A binder for this site on phosphoribosylglycinamide formyltransferase 1, from Alphaproteobacteria, faces a mixed chemical surface. The site is largely helical, with leucines, valines and a phenylalanine lying among glutamates, arginines and histidines. The problem is to cover the nonpolar side chains while leaving their polar neighbours either a partner or access to water.

The target sequence is: MPKRIILLTGEVEAPHLRELLVRHADGLNVEPVFDANGLHAAFAAGGIEETRLVAFLTSVIVPAGYLQALPGPAYNFHPGPPEYPGSYVAGFAIYEGAQEFGVTLHEMAVEVDTGPIVEVRRFPVEPGWKFQDLEAEAFRQVLQLFVDYSKHLATDDTPLPSGVEPWTGRPRTKAQAARLKGIEADMTEEEIVRRYRAFG

The starting design, a minibinder of 73 residues, is: MSERRRRLEEAREIVERLEERARRGDFSGSEEEYEALLEDLYELRDEDSDDEEYEELLYKAIMAFLFYERFLR

Here is the predicted structure of the unmutated complex.
């Protein structure tokens, strides 16, 4: 079992995700990390041979050298399905008229949202949803996914079975979303509504 | 019934009350109630690692709090 988990997440989530992990293993050190400087400090402190990295809803990029130094896979909880790697994924799904969405547990790799997939949990997109509705359901699903894997992550240093399906989408970016947030004088009412539902 | 079981029953009643308020759109005071509930549940950790009732309550309380903080504040 790992002796330390670096938990790369947000300040609000961290104490509660930490509790979901430590309840399974006496003496497990779960170390919250919120930014690149914290990540560097956590790796510089040593003990990497006994460390697992777990990322949950983070924008922090993990350097390839750090991933390679770990004794096993680092895991990321992505709030989108394999069709929607990258950023603003709920917005793009709404904009593109997706009828299904999901959340993904995967191994981290050098390129963001490219590593072998452990599990995808899919759910329908309901008619009339805006991106906030989709984000809310994705949050419920990805937290449930974290809960369901928390015992393994905390107690078992063997890799989770992975590669169950491929990433199929191109990464979506903040720049792409920014280009769709504007309203133009010759834009149809349909396109105005579409962009508002997707990016608000 | 044990003290831990009594505290878990109290936690369940709080969760049910907060869920009922949420169904009718009432989120007044919920953040403080969730924080107190979570503090109590975290003190009850380690009493039984197979306790499905504890796991369910812990998950519901964490989900409700994090959902509130992310989407309803």
């Amino acid at each position: 079992m790992p002796k330390r988990i670096i938990l790369l997440t947000g300040e609000v989530e961290a104490p509660h995700l930490r509790e979901l992990l430590v309840r399974h293993a006496d003496g497990l050190n779960v170390e919250p990390v919120f930014d690149a400087n914290g990540l560097h400090a956590a790796f510089a402190a040593g003990g990497i041979e006994e460390t697992r990295l777990v990322a949950f809803l983070t924008s922090v990029i993990v350097p390839a050298g750090y991933l390679q130094a770990l004794p096993g896979p680092a895991y990321n909880f992505h709030p989108g399905p394999p069709e929607y790697p990258g950023s603003y994924v709920a917005g793009f799904a709404i904009y593109e008229g997706a009828q299904e969405f999901g959340v993904t547990l995967h191994e981290m790799a050098v390129e963001v949202d490219t590593g072998p997939i452990v599990e995808v949990r899919r759910f329908p997109v309901e008619p009339g949803w805006k991106f906030q509705d989709l984000e809310a359901e994705a949050f419920r699903q990805v937290l449930q996914l974290f809960v369901d894997y928390s015992k393994h992550l905390a107690t078992d240093d063997t890799p989770l079975p992975s590669g169950v399906e491929p990433w199929t989408g191109r990464p979506r970016t903040k720049a792409q979303a920014a280009r769709l947030k504007g309203i133009e004088a010759d834009m149809t009412e349909e396109e105005i509504v579409r962009r508002y539902r997707a990016f608000g | 019934m044990s003290e831990r079981r009594r505290r878990l029953e109290e936690a369940r009643e709080i969760v049910e009350r907060l869920e009922e308020r949420a169904r009718r759109g009432d989120f007044s005071g919920s953040e403080e109630e969730y924080e107190a509930l979570l503090e109590d549940l975290y003190e009850l950790r380690d009493e039984d690692s197979d306790d499905e009732e504890y796991e369910e309550l812990l998950y519901k309380a964490i989900m409700a709090f994090l959902f509130y903080e992310r989407f309803l504040r």

Every structure and outcome here comes from computer prediction, and none has been measured in a laboratory. The starting binder meets the target mainly through its third helix, with help from its second. Each new design is made from the best so far, the incumbent, and compared with it.

What happens with threonine in place of Tyr59 and isoleucine in place of Leu66, both on the binder's third helix? Predicted binding is greatly reduced. Tyr59 hydrogen-bonds to target Gln144 and lies against Val147, whereas the shorter threonine keeps Val147 but bonds to target Arg23 instead. Isoleucine at 66 retains the target's Glu13, His16 and Phe139 while trading Val12 for Leu143, and the binder's Arg45, Leu58 and Met63 also lose contacts. Both new residues branch close to the backbone, which may suit this helix poorly, but their effects cannot be separated.

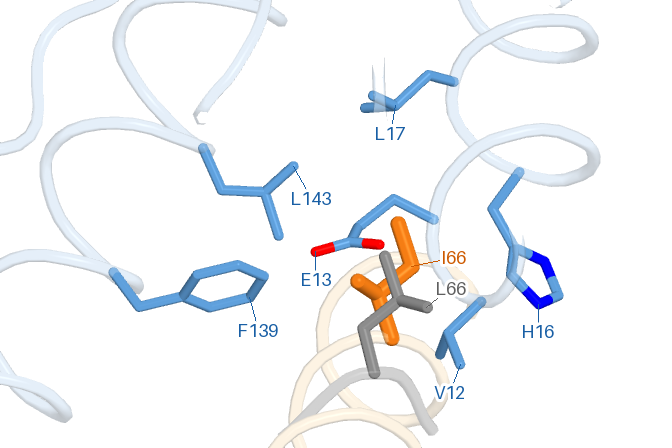
Isoleucine (orange) in place of Leu66 (gray), with target residues in blue, including Val12, His16, Phe139 and Leu143. Dashes in these pictures mark polar contacts in a single prediction; only those that persist from model to model count as bonds in the text.

How does the binder fare with histidine in place of Arg45, on the second helix, and methionine in place of Leu66? It is expected to be a much weaker binder. Histidine still touches target Arg23 but lacks the arginine's salt bridge to target Glu19. The flexible methionine reaches the target's Leu17 and Leu143 while letting go of Val12, and binder Leu58 parts from target Leu20. The missing charge pair is a plausible cost, though either substitution could be responsible.

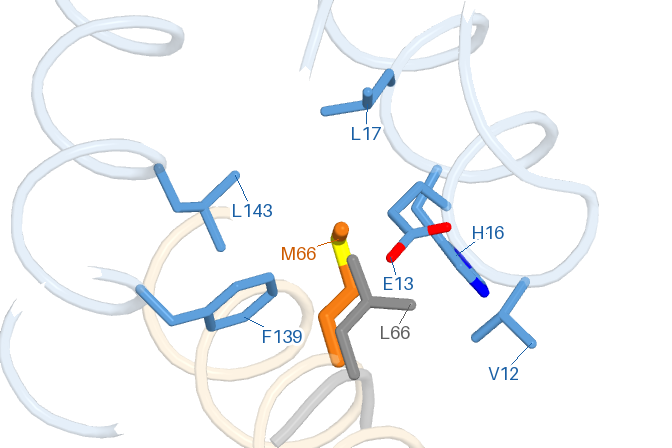
Methionine in place of Leu66, among target Val12, Glu13, His16, Leu17, Phe139 and Leu143.

What about isoleucine in place of Leu8 and arginine in place of Glu13, both on the binder's first helix? This design is a better predicted binder and becomes the incumbent, carrying both substitutions forward. Neither position makes a lasting contact with the target before or after, and binder Leu58 loses its contact with target Leu20, so the contacts do not explain the gain. An effect on the binder's own fold is one possibility.

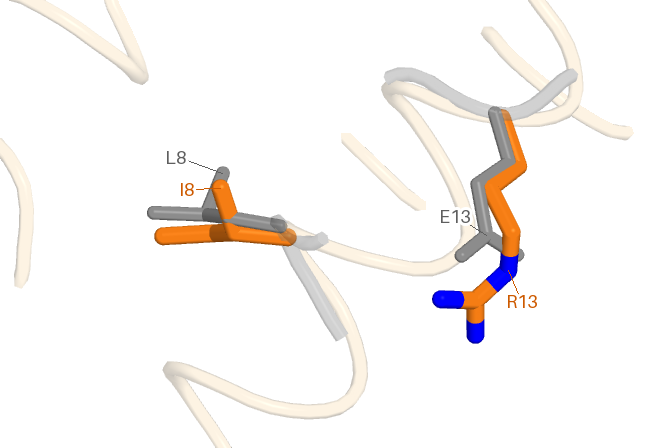
Isoleucine in place of binder Leu8 and arginine in place of binder Glu13, with no target residue near enough to draw.

What follows from isoleucine in place of Phe71, near the end of the third helix? The substitution is predicted to impair binding severely. The phenylalanine ring rests against the target's Glu135, Ala136 and Phe139, while isoleucine reaches only Ala136. A broad aromatic face probably covers this patch in a way that a smaller, branched side chain cannot, even though both are hydrophobic.

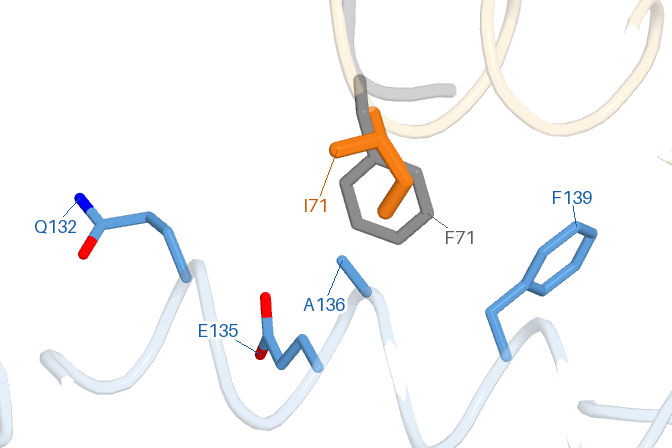
Isoleucine in place of Phe71, beside target Gln132, Glu135, Ala136 and Phe139.

And tyrosine in place of Phe71? Predicted binding is reduced, though less than with isoleucine. Tyrosine preserves the ring's contacts with target Glu135, Ala136 and Phe139, and adds a hydrogen bond to the backbone of Glu135. The contacts alone would not suggest a loss. Perhaps taking the hydroxyl out of water costs more than the new bond repays.

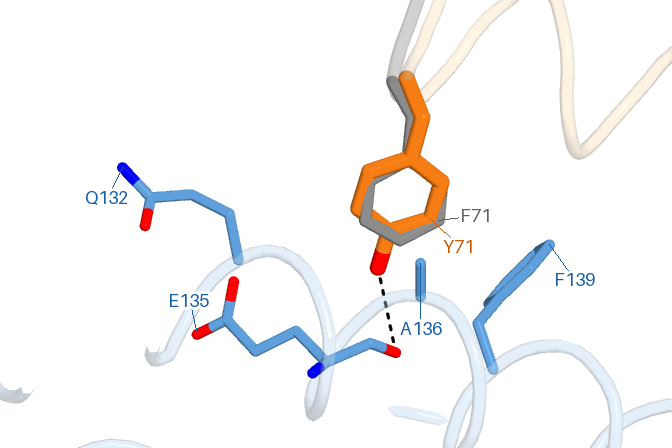
Tyrosine in place of Phe71, beside target Gln132, Glu135, Ala136 and Phe139.

What does valine in place of Leu57, on the binder's third helix, do? It is predicted to improve binding, and this design becomes the incumbent, with Val57 joining Ile8 and Arg13. Neither leucine nor valine here is in steady contact with the target. The smaller side chain may alter how the helix settles within the binder, but the interface offers no direct explanation.

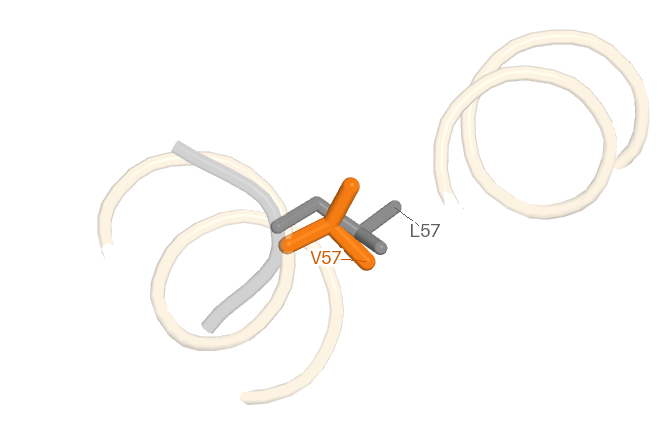
Valine in place of binder Leu57, with no target residue close enough to be shown.

Where do isoleucine in place of Leu58 and aspartate in place of Glu69, both on the third helix, lead? They give a far poorer predicted binder. In the incumbent, Leu58 leans on target Arg23, and isoleucine does not sustain that contact. Aspartate touches target Val12 just as glutamate does. Lost packing at 58 is the visible difference, although the shorter acid may also matter, so even chemically conservative substitutions can be costly together.

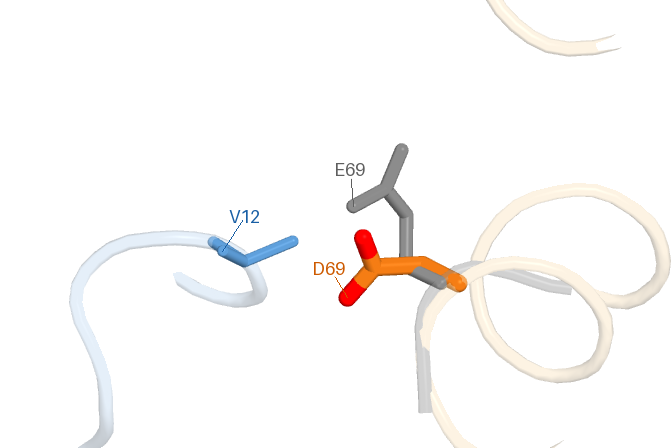
Aspartate in place of Glu69, next to target Val12.

Suppose the third helix takes phenylalanine in place of Tyr54 and lysine in place of Phe67? Predicted binding falls sharply. Phe54 settles against target Arg23, which the tyrosine only grazes, but Lys67 gives up the ring's contacts with target Ala136 and Arg140 and merely brushes Phe139. Binder Met63 gains contact with target Arg140, while binder Tyr59 loses a hydrogen bond to target Arg23 and binder Leu66 separates from target His16. A positive charge near Arg140 may be unwelcome, though this pair does not isolate the lysine.

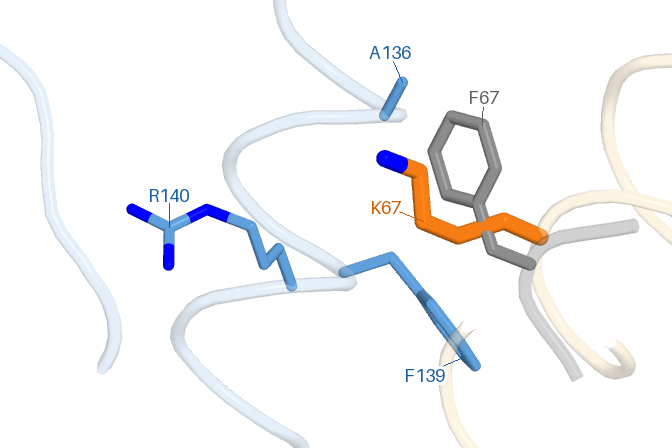
Lysine in place of Phe67, near target Ala136, Phe139 and Arg140.

What comes of arginine in place of Tyr54 together with methionine in place of Leu66? The design is expected to bind much more weakly. In the incumbent, Tyr54 skims target Arg23, and Leu66 nestles among the target's Val12, Glu13, His16, Phe139 and Leu143. The variant cannot be placed reliably on the target, so its contacts are unknown. Repulsion between Arg54 and target Arg23 is conceivable, as is a poorer fit at 66.

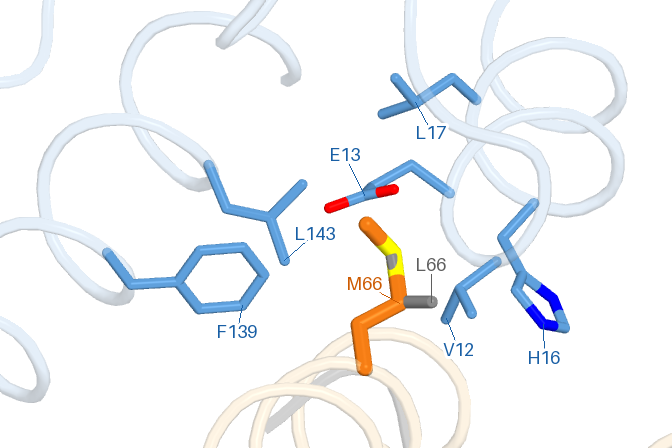
Methionine in place of Leu66, shown with target Val12, Glu13, His16, Leu17, Phe139 and Leu143.

How about glutamine in place of Phe67, on its own? Predicted binding is essentially unchanged, and the incumbent stays. The ring's packing against target Ala136 and Arg140 gives way to a hydrogen bond with the Ala136 backbone. Nearby, binder Tyr59 exchanges target Leu20 and Arg23 for Gln144, and binder Met63 shifts from target Gln144 to Arg140. These gains and losses appear to balance, which suggests that removal of this ring does not by itself explain the earlier result with Phe54 and Lys67.

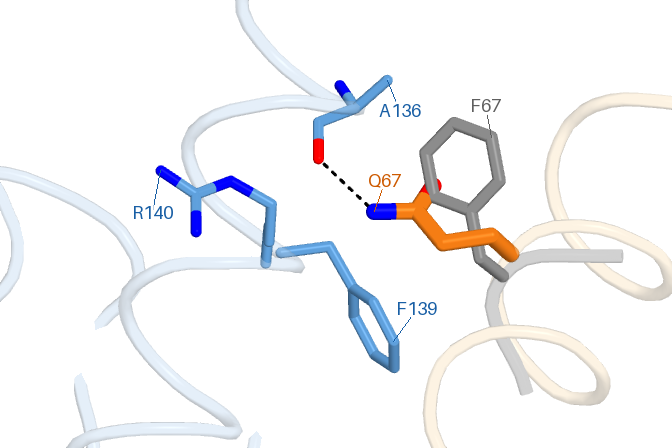
Glutamine in place of Phe67, near target Ala136, Phe139 and Arg140.

What is the effect of glutamate in place of Met63, midway along the third helix? The design is expected to bind about as well as the incumbent, which is retained. Methionine touches the target's Leu143 and Gln144, and glutamate keeps only Leu143. Its methylene groups may supply enough nonpolar surface, and its charge may be tolerable with target Arg140 nearby, although no salt bridge appears.

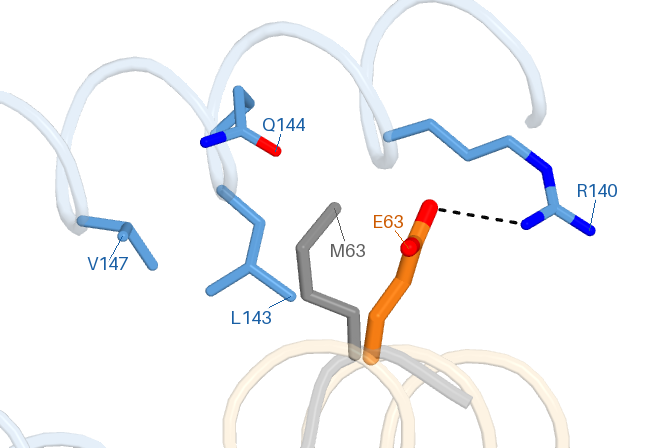
Glutamate in place of Met63, with target Arg140, Leu143, Gln144 and Val147.

What if the second helix carries leucine in place of Arg45? The result is a poorer predicted binder. Leucine remains against target Arg23 but loses both the packing and the salt bridge with target Glu19. Because this substitution stands alone, it supports the inference that the charge pair is useful, in keeping with the histidine design that also lacks it.

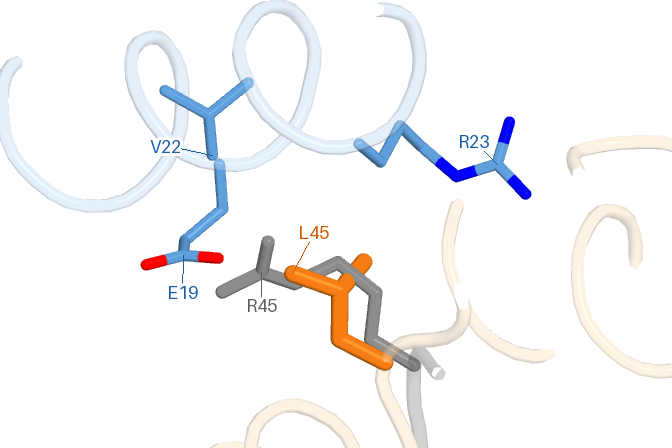
Leucine in place of Arg45, facing target Glu19, Val22 and Arg23.

How do isoleucine in place of Tyr42, on the second helix, and tyrosine in place of Phe71 behave together? They are predicted to impair binding greatly. The incumbent's Tyr42 hydrogen-bonds to target His16 and lies against both His16 and Glu19, but the variant has no dependable bound arrangement to compare. Tyr71 alone carries a smaller penalty in an earlier incumbent, so removing the ring and hydroxyl at 42 probably adds to the damage.

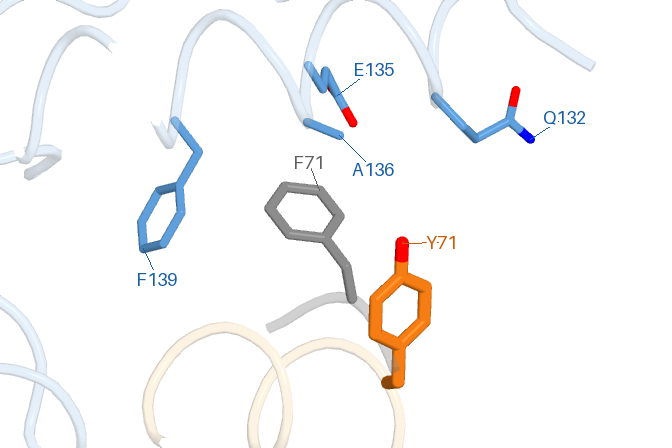
Tyrosine in place of Phe71, with the variant laid onto the earlier design's pose beside target Glu135, Ala136 and Phe139.

What does the third helix make of tyrosine in place of Phe65? Predicted binding stays about level, and the substitution is not carried forward. Either ring rests against target His16, and the hydroxyl gains no hydrogen bond to the target. This position seems to accommodate the same added group that is unfavorable at 71.

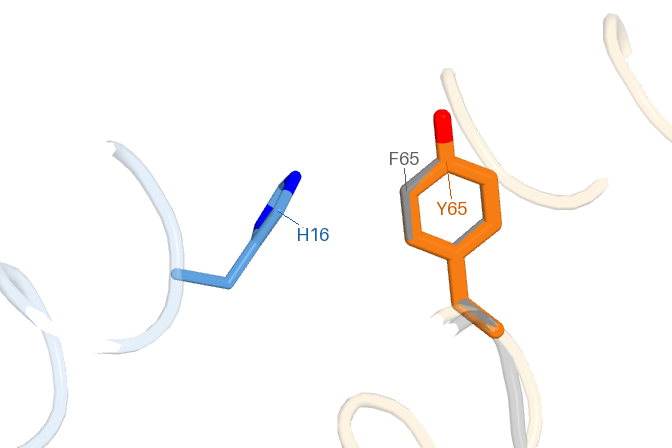
Tyrosine in place of Phe65, alongside target His16.

What happens with leucine in place of Tyr42 and methionine in place of Phe71? This design is expected to be a far weaker binder. It removes the ring that meets target His16 and Glu19, along with the ring that covers target Glu135, Ala136 and Phe139. Its position on the target is too uncertain for new contacts to be read. Aliphatic side chains may be poor substitutes for these aromatics, but the loss cannot be divided between them.

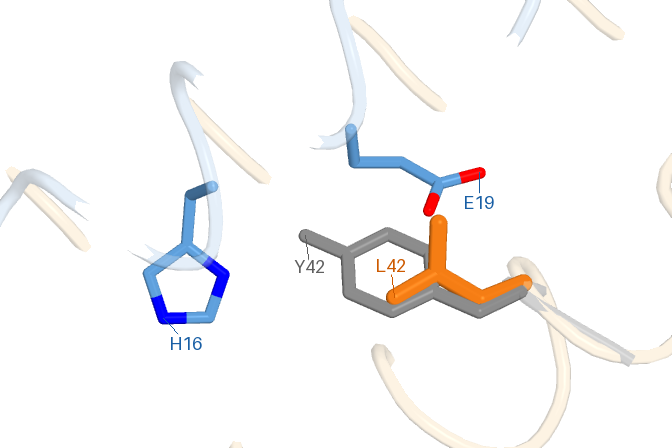
Leucine in place of Tyr42, with the variant superimposed on the earlier design's pose near target His16 and Glu19.

The best design overall carries Ile8, Arg13 and Val57. It is a better predicted binder than the start and has a confidently modelled interface, although none of these substitutions steadily touches the target.

Its sequence is: MSERRRRIEEARRIVERLEERARRGDFSGSEEEYEALLEDLYELRDEDSDDEEYEEVLYKAIMAFLFYERFLR

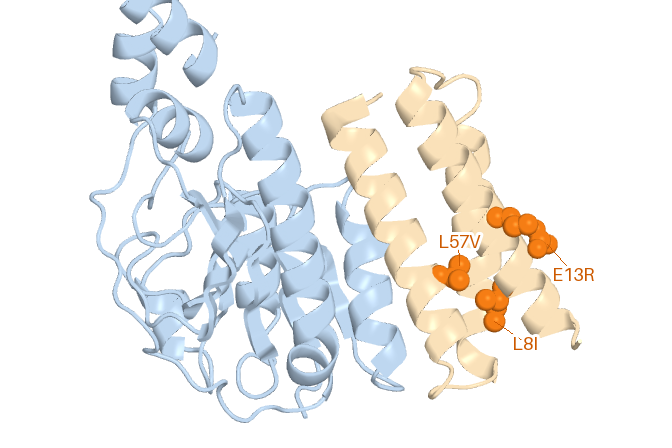
The whole final complex, with the target in pale blue, the binder in pale orange and the side chains that differ from the start as orange spheres.

For this target, the predictions favor a third helix that presents nonpolar side chains, flanked by charged partners for the target's own charges. The clearest preferences, seen in single substitutions, are for phenylalanine at binder position 71, against target Glu135, Ala136 and Phe139, and arginine at 45, paired with target Glu19. Evidence from paired substitutions also favors keeping the binder's Tyr42 at target His16, its Leu66 among target Val12, His16 and Phe139, and its Leu58 and Tyr59 by target Arg23. Binder Ile62, which covers target His16 and Leu20, and binder Glu55 and Arg70, which form salt bridges to target Arg23 and Glu13 respectively, belong to the interface but remain untested.

There is more latitude at binder positions 63, 65 and 67, which individually accept glutamate, tyrosine and glutamine without a clear predicted gain or loss. The predictions discourage shrinking or hydroxylating the side chain at 71 and removing the charge at 45. Less certainly, they discourage aliphatic residues at 42, side chains branched near the backbone at 58, 59 and 66, methionine at 66 and lysine at 67. What they reward here is keeping the contact residues and adjusting the binder away from its contact surface.